Side-chain choices for a nanobody against a bacterial four helix bundle family protein

Target sequence: MKDNLILDKSFNFSIRVVKLYKYLCENRKEYVLSKQLVRSGTSIGVNINEAQACQSKADFIAKMCIASKEARETKYWINLLIKTDYLDKDDKHV

Starting nanobody: AVQLQASGGGFVQPGGSLRLSCAASGFTFSKYDMNWFRQAPGKEREFVSEITRRTGRTYYADSVKGRFTISRDNSKNTVYLQMNSLRAEDTATYYCAKLDFYAPQLIIEFYWGQGTQVTVSS

Co-folded model of the target and the binder:
């Protein structure tokens, strides 16, 4: 269906979050904030996936709202990791 | 194409030293963080060391800290790993890696070169 684009994108984002988690653990020895990051970042896709099984509009909206809140939390952890020098800001070429 | 060629491996006795080199081509070397990883037989590839592109800051796995030193020479497109006080558990194939990090999509990708064998045995 045409709406599966968000499901595919959210799963690919979860993969990148897991990769970032592994990098922080291995290369930076950061285990506390990174654990929070991986929880919130992967929860985005989990809630979007659960929304696909919802049979009521209200339940669908509730799941998507949770995903939105998890996205804001994930952005917060990434910014905190950058500001505390655990994660370098990257200007790599596109 | 990105090419990373590690060299300088060999046989060494415990307590000995080796210096690994990794010649890089196919990309603007100075714009990328460089890493060393290693893989012993039957084990997963593990992080050894990283040197950042911008500040030259260095990071080490706990198992090698104080014994190994990573460095880079941007004029020669080369990253080095000086390995001192080698132990049997350092026996592995050593790989250098180019790190790609793409903001804002938070893409982290390692590009791996061919490895060089380091064997520490009496």
């Amino acid at each position: 269906m045409k709406d599966n684009l968000i499901l595919d994108k959210s799963f690919n984002f979860s993969i990148r979050v897991v990769k970032l988690y592994k990098y922080l653990c291995e290369n930076r020895k950061e285990y506390v904030l990174s654990k929070q990051l991986v929880r919130s970042g992967t929860s985005i896709g989990v809630n979007i996936n659960e929304a696909q099984a919802c049979q009521s509009k209200a339940d669908f909206i509730a799941k998507m709202c949770i995903a939105s809140k998890e996205a804001r939390e994930t952005k917060y952890w990434i910014n905190l990791l950058i500001k505390t020098d655990y994660l370098d800001k990257d200007d790599k070429h596109v | 194409a990105v090419q990373l060629q590690a060299s300088g491996g060999g046989f060494v006795q415990p307590g000995g030293s080796l210096r690994l080199s990794c010649a890089a081509s196919g990309f603007t070397f100075s714009k990328y963080d460089m890493n060393w990883f290693r893989q012993a037989p039957g084990k997963e590839r593990e992080f050894v060391s990283e040197i950042t592109r911008r500040t030259g800051r260095t990071y080490y796995a706990d198992s090698v800290k104080g014994r190994f030193t990573i460095s880079r020479d941007n004029s020669k497109n080369t990253v080095y790993l000086q390995m001192n006080s080698l132990r049997a558990e350092d026996t592995a194939t050593y790989y250098c890696a180019k790190l790609d990090f793409y903001a804002p999509q938070l893409i982290i990708e390692f590009y791996w070169g061919q490895g060089t064998q380091v064997t520490v045995s009496s």

The site on this four helix bundle family protein combines a largely hydrophobic helical surface (F13, V17, L20, Y23, I78, I82) with basic residues (R16, K19, R28, K29) and an aspartate-rich loop (D85 to D91). All structures and outcomes here are computed predictions, untested by experiment.

Mutations are always in the nanobody, numbered sequentially rather than by an antibody scheme. The starting design, which has no reliably modelled pose, is the first running best.

1. Y102N and I107T change two CDR3 residues whose contacts are unknown. Does this version improve on the running best? Result: No, predicted binding declines. Neither design can be placed reliably, so contacts offer no explanation.

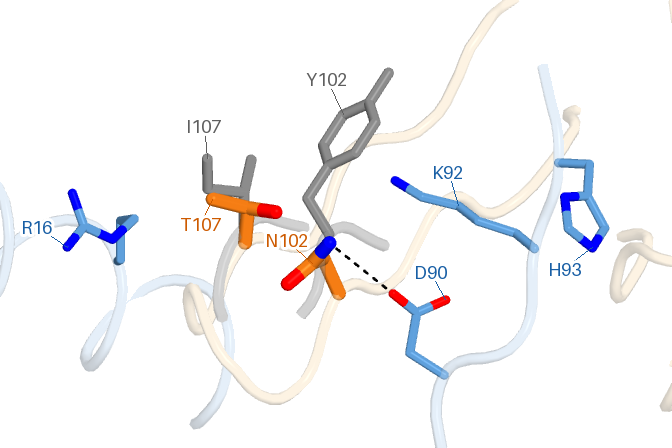
Y102N and I107T near target R16, D90, K92 and H93, with old side chains gray, new ones orange and target residues blue. Only one of the repeated predictions is pictured each time, with dashes for its possible hydrogen bonds; the text goes by what most predictions agree on, which may be fewer bonds.

2. E109D shortens an acidic CDR3 side chain, also without known contacts. Which way does binding move? Result: Upward in the prediction, making this the running best. The nanobody now has a defined pose, with D109 forming a salt bridge to target K19. The shorter side chain may hold its charge in a better position.

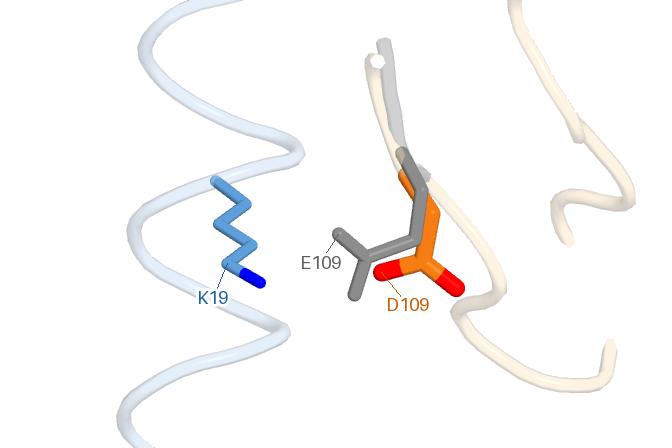
E109D beside target K19.

3. In CDR2, R53 forms a salt bridge with target D90, and Y59 rests against target R28. Would R53K with Y59Q hurt binding? Result: Yes, they are predicted to hurt badly, and the pose becomes uncertain. Lysine keeps the charge, so the loss may reflect arginine's shape, tyrosine's ring or both.

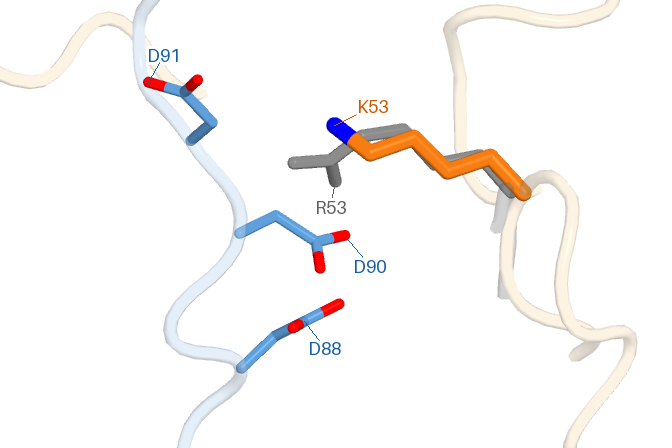
R53K laid onto the earlier design's pose, near target D88, D90 and D91.

4. L99 in CDR3 sits against target Y23. Does L99M affect binding? Result: It seems to, as predicted binding weakens sharply. No dependable pose remains. Flexible methionine may fit the ring less snugly than leucine.

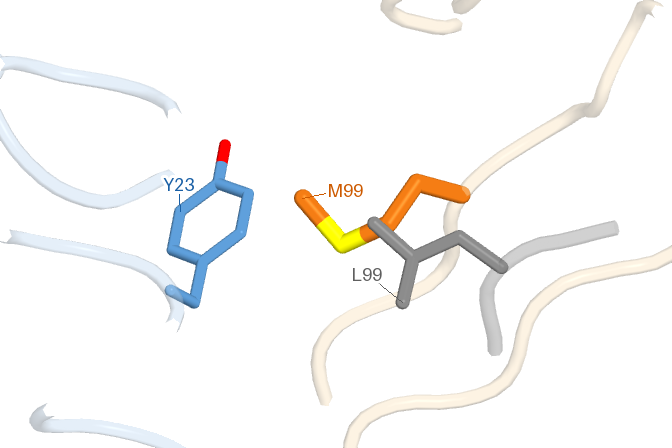
L99M beside target Y23.

5. E50 in CDR2 hydrogen-bonds to target Y23 and N27 and forms a salt bridge with R28. Does E50Y improve on the running best? Result: No, predicted binding falls steeply. The nanobody loses its clear placement, plausibly because a bulky, neutral ring cannot sustain the carboxylate's polar network.

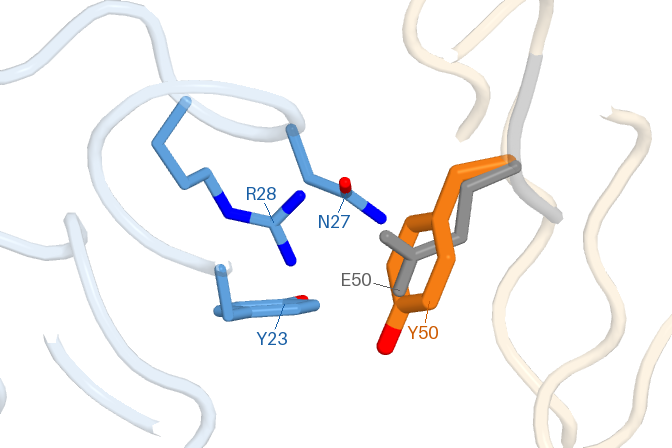
E50Y laid onto the earlier design's pose, with target Y23, N27 and R28.

6. Y102 lies against target K92. Which direction does binding take with Y102S? Result: Upward in the model, and the mutation is kept. S102 hydrogen-bonds to target D90 and nanobody I108 gains contact with target K19, although nanobody R53 and R54 lose contacts with D90. A short hydroxyl side chain appears to suit this acidic loop.

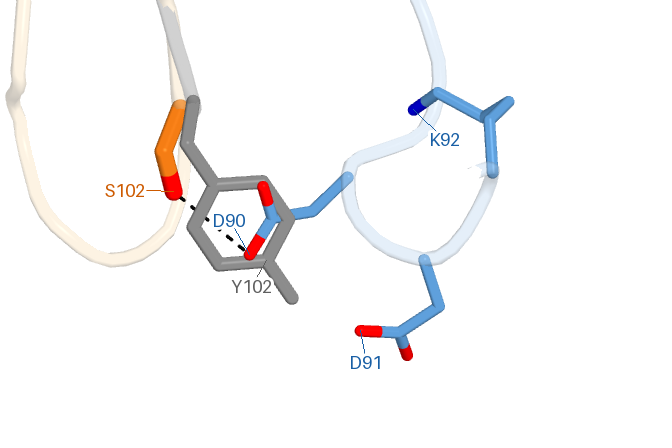
Y102S near target D90, D91 and K92.

7. S102R replaces the serine bonded to target D90. Would it hurt? Result: Yes, it is predicted to weaken binding. Despite its complementary charge, R102 finds no steady partner, perhaps because it is too long. Nanobody F101 and A103 also lose hydrophobic contacts, while L106 and F110 gain some.

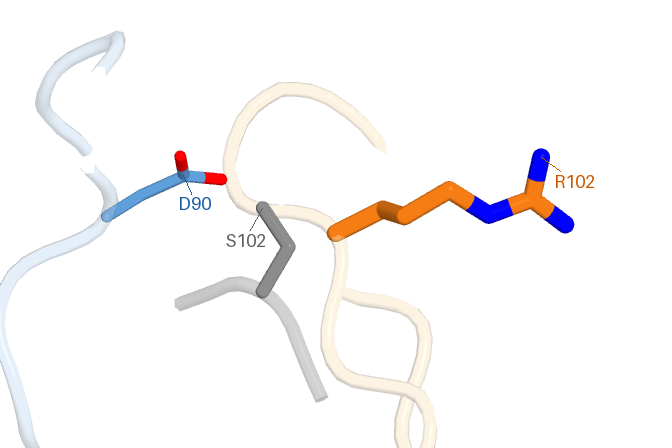
S102R beside target D90.

8. Y59 contacts target R28, while I108 in CDR3 nestles among target K19, L20 and Y23. Do Y59E and I108L affect binding? Result: Apparently so, with a large predicted loss and no trustworthy pose. Either removing the ring or moving the side-chain branch could spoil the fit.

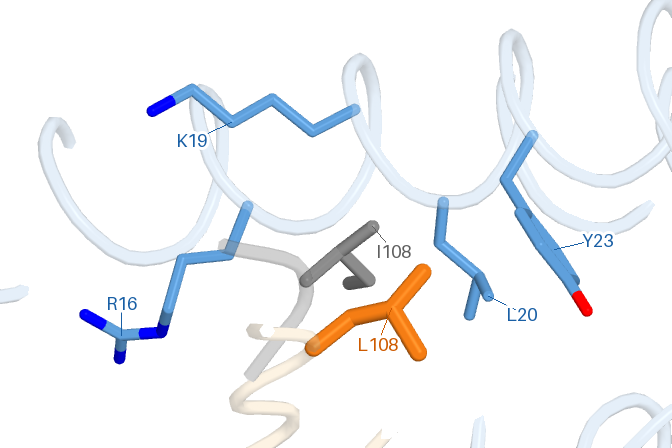
I108L among target R16, K19, L20 and Y23.

9. In CDR3, A103 tucks against target I82 and L87, and Q105 grazes target R16 and D90. Does the A103V and Q105E design bind better than the running best? Result: No, modelled binding declines. E105 makes a backbone hydrogen bond to R16, but V103 loses L87 and nanobody F101 loses target L20. Valine may crowd the loop, though the two mutations cannot be separated.

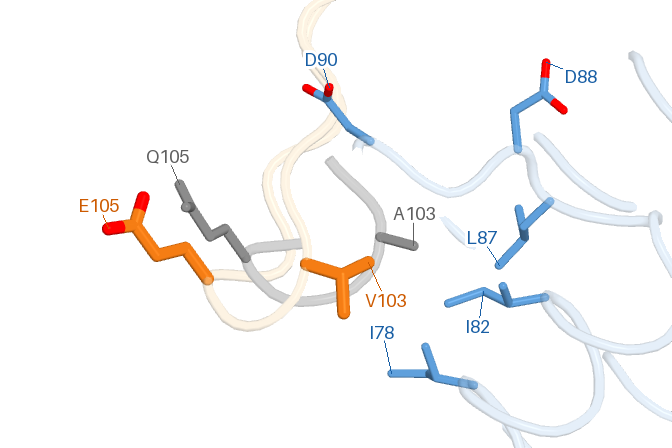
A103V and Q105E, with target I78, I82, L87 and D90.

10. F110 in CDR3 only brushes target Y23 and N27. Which way does binding move with F110V? Result: Far downward in the prediction, leaving the pose unresolved. Such light contacts do not explain the drop, but the ring might support the shape of CDR3.

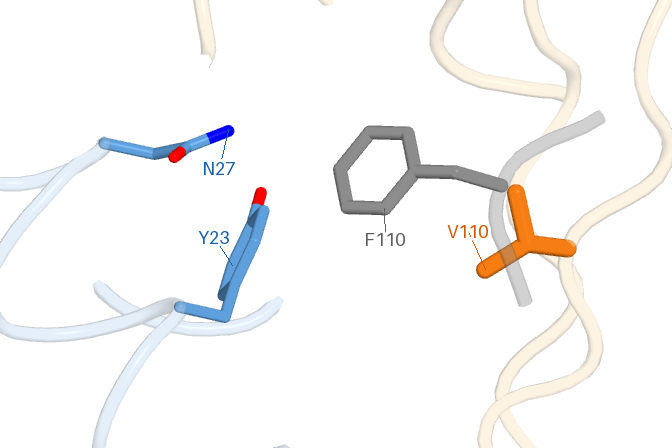
F110V near target Y23 and N27.

11. L99I puts an isomer in place of the leucine touching target Y23. Would that hurt? Result: Yes, it is predicted to hurt greatly, and no clear pose emerges. Since methionine also fares poorly, the position seems to need leucine's shape as well as its hydrophobicity.

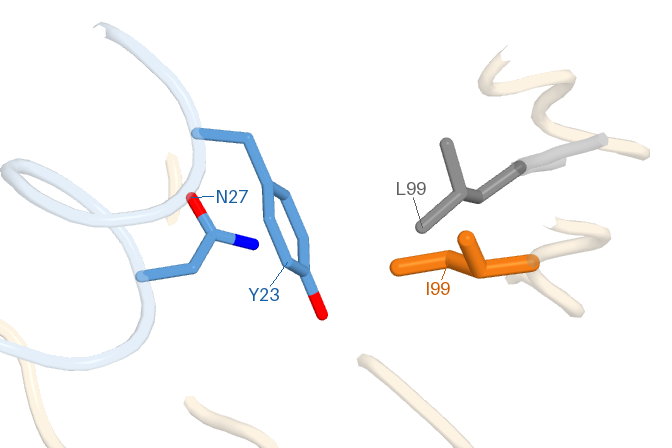
L99I near target Y23 and N27.

12. R57 in CDR2 skims target D85, and A103 meets target I82 and L87. Do R57Y and A103Y affect binding? Result: They seem to, as computed binding weakens severely. The placement becomes unreliable. Tyrosine may be too large for position 103, though R57Y could contribute.

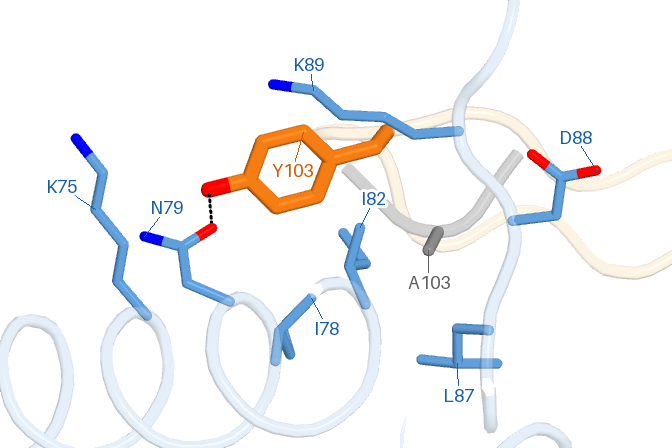
A103Y among target residues including I78, N79, I82 and L87.

13. A103E alone replaces the same alanine against target I82 and L87. Does it improve on the running best? Result: No, predicted binding declines. E103 keeps I82 but loses L87. Nanobody F101 loses target L20 and Y23, and S102 its bond to D90, while Q105 and L106 gain contacts. Every design with a larger residue at 103 does worse, suggesting limited room.

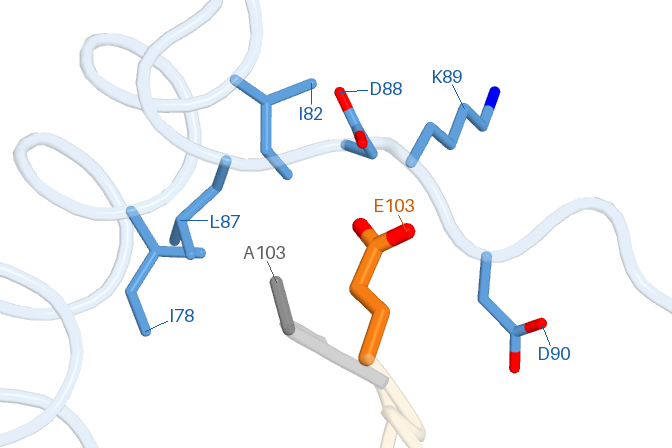
A103E near target I78, I82, L87 and D90.

14. P104 in CDR3 leans on target I82 and D90. Where does P104G take binding? Result: Upward in the model, giving a new running best. G104 and A103 both form backbone hydrogen bonds to D90, though A103 loses target L87. Glycine offers the backbone NH and flexibility that proline lacks, which probably lets the loop engage the aspartate.

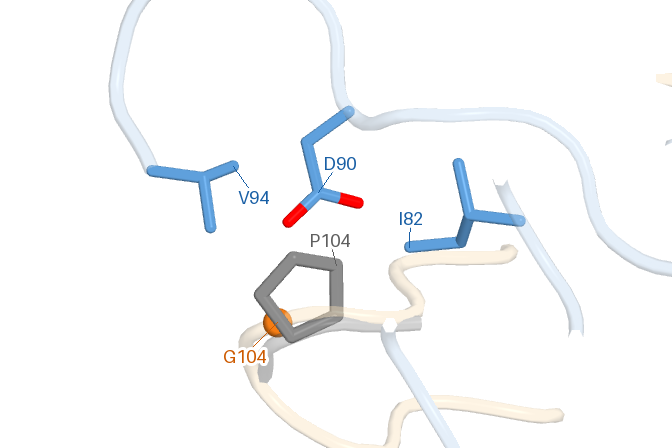
P104G near target I82, D90 and V94.

15. In CDR3, L106 contacts target F13, R16, L20 and I78, and I108 contacts target K19, L20 and Y23. Would L106V with I108V hurt? Result: No, they are predicted to help, and both are kept. V106 trades I78 for target V17, V108 retains its partners, and V106 and Q105 gain backbone hydrogen bonds to R16. Smaller side chains may let the loop settle closer, but neither mutation can be credited alone.

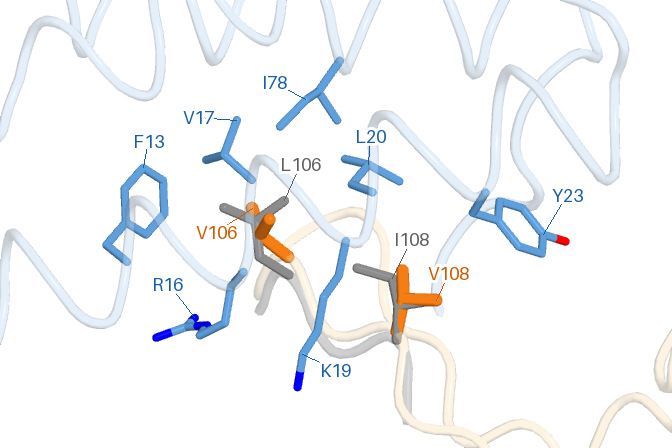
L106V and I108V against target F13, R16, V17, K19, L20, Y23 and I78.

16. V106 touches target F13, R16, V17 and L20, and V108 touches target K19, L20 and Y23. Do V106Y and V108I affect binding? Result: It seems so, with a steep predicted fall. Y106 reaches target T74 and I78 but loses V17, L20 and the backbone bond to R16. I108 keeps the same partners, so tyrosine's bulk is the likelier cause, though unproven.

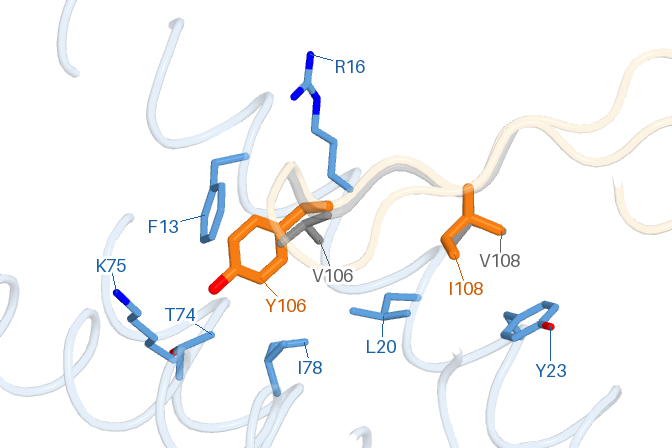
V106Y and V108I, with target F13, R16, L20, Y23, T74 and I78.

17. F101 in CDR3 fits against target Y23, L87 and D88. Does F101R bind better than the running best? Result: No, predicted binding drops sharply, and the pose is no longer reliable. A positive charge near D88 apparently cannot replace the aromatic packing.

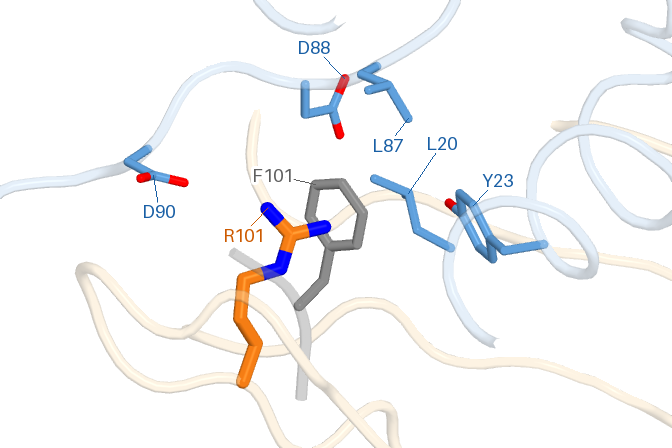
F101R laid onto the earlier design's pose, with target L20, Y23, L87, D88 and D90.

The best overall is design 15, which carries Y102S, P104G, L106V, I108V and E109D and is predicted to bind far better than the start.

Its sequence: AVQLQASGGGFVQPGGSLRLSCAASGFTFSKYDMNWFRQAPGKEREFVSEITRRTGRTYYADSVKGRFTISRDNSKNTVYLQMNSLRAEDTATYYCAKLDFSAGQVIVDFYWGQGTQVTVSS

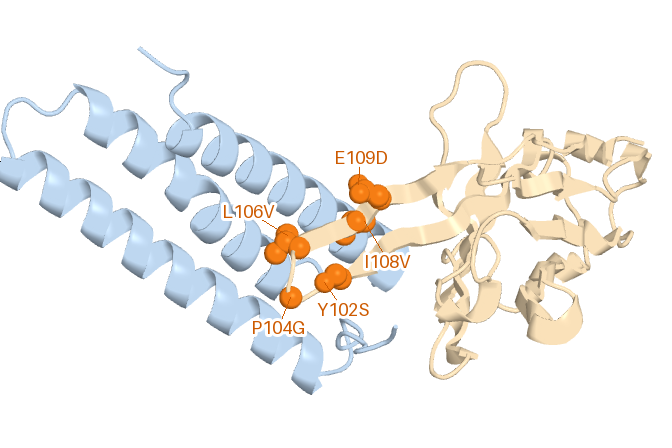
The final complex, with the target pale blue, the nanobody pale orange and side chains that differ from the start as orange spheres.

Against this target, the predictions favor a CDR3 that spans the hydrophobic surface and the acidic loop. Nanobody L99, F101, V108 and F110 gather around target Y23, with leucine preferred at 99 and aromatic rings at 101 and 110. Compact valines at 106 and 108, taken together, suit the helix around target L20. Small residues at 102 to 104 (serine, alanine and glycine) supply hydrogen bonds to target D90.

Around that core, the modelled interface pairs nanobody acids with target bases: D109 with K19, E50 with R28 and framework D62, never varied here, with K29. Nanobody R53 and R54 pair with target D91, and Y59 rests on R28, though none is changed in isolation.

The predictions disfavor bulky residues at 102, 103 and probably 106, losing the carboxylate at 50, and placing arginine at 101 or 102 simply because aspartates lie nearby. Even conservative swaps at 99 are expected to be costly.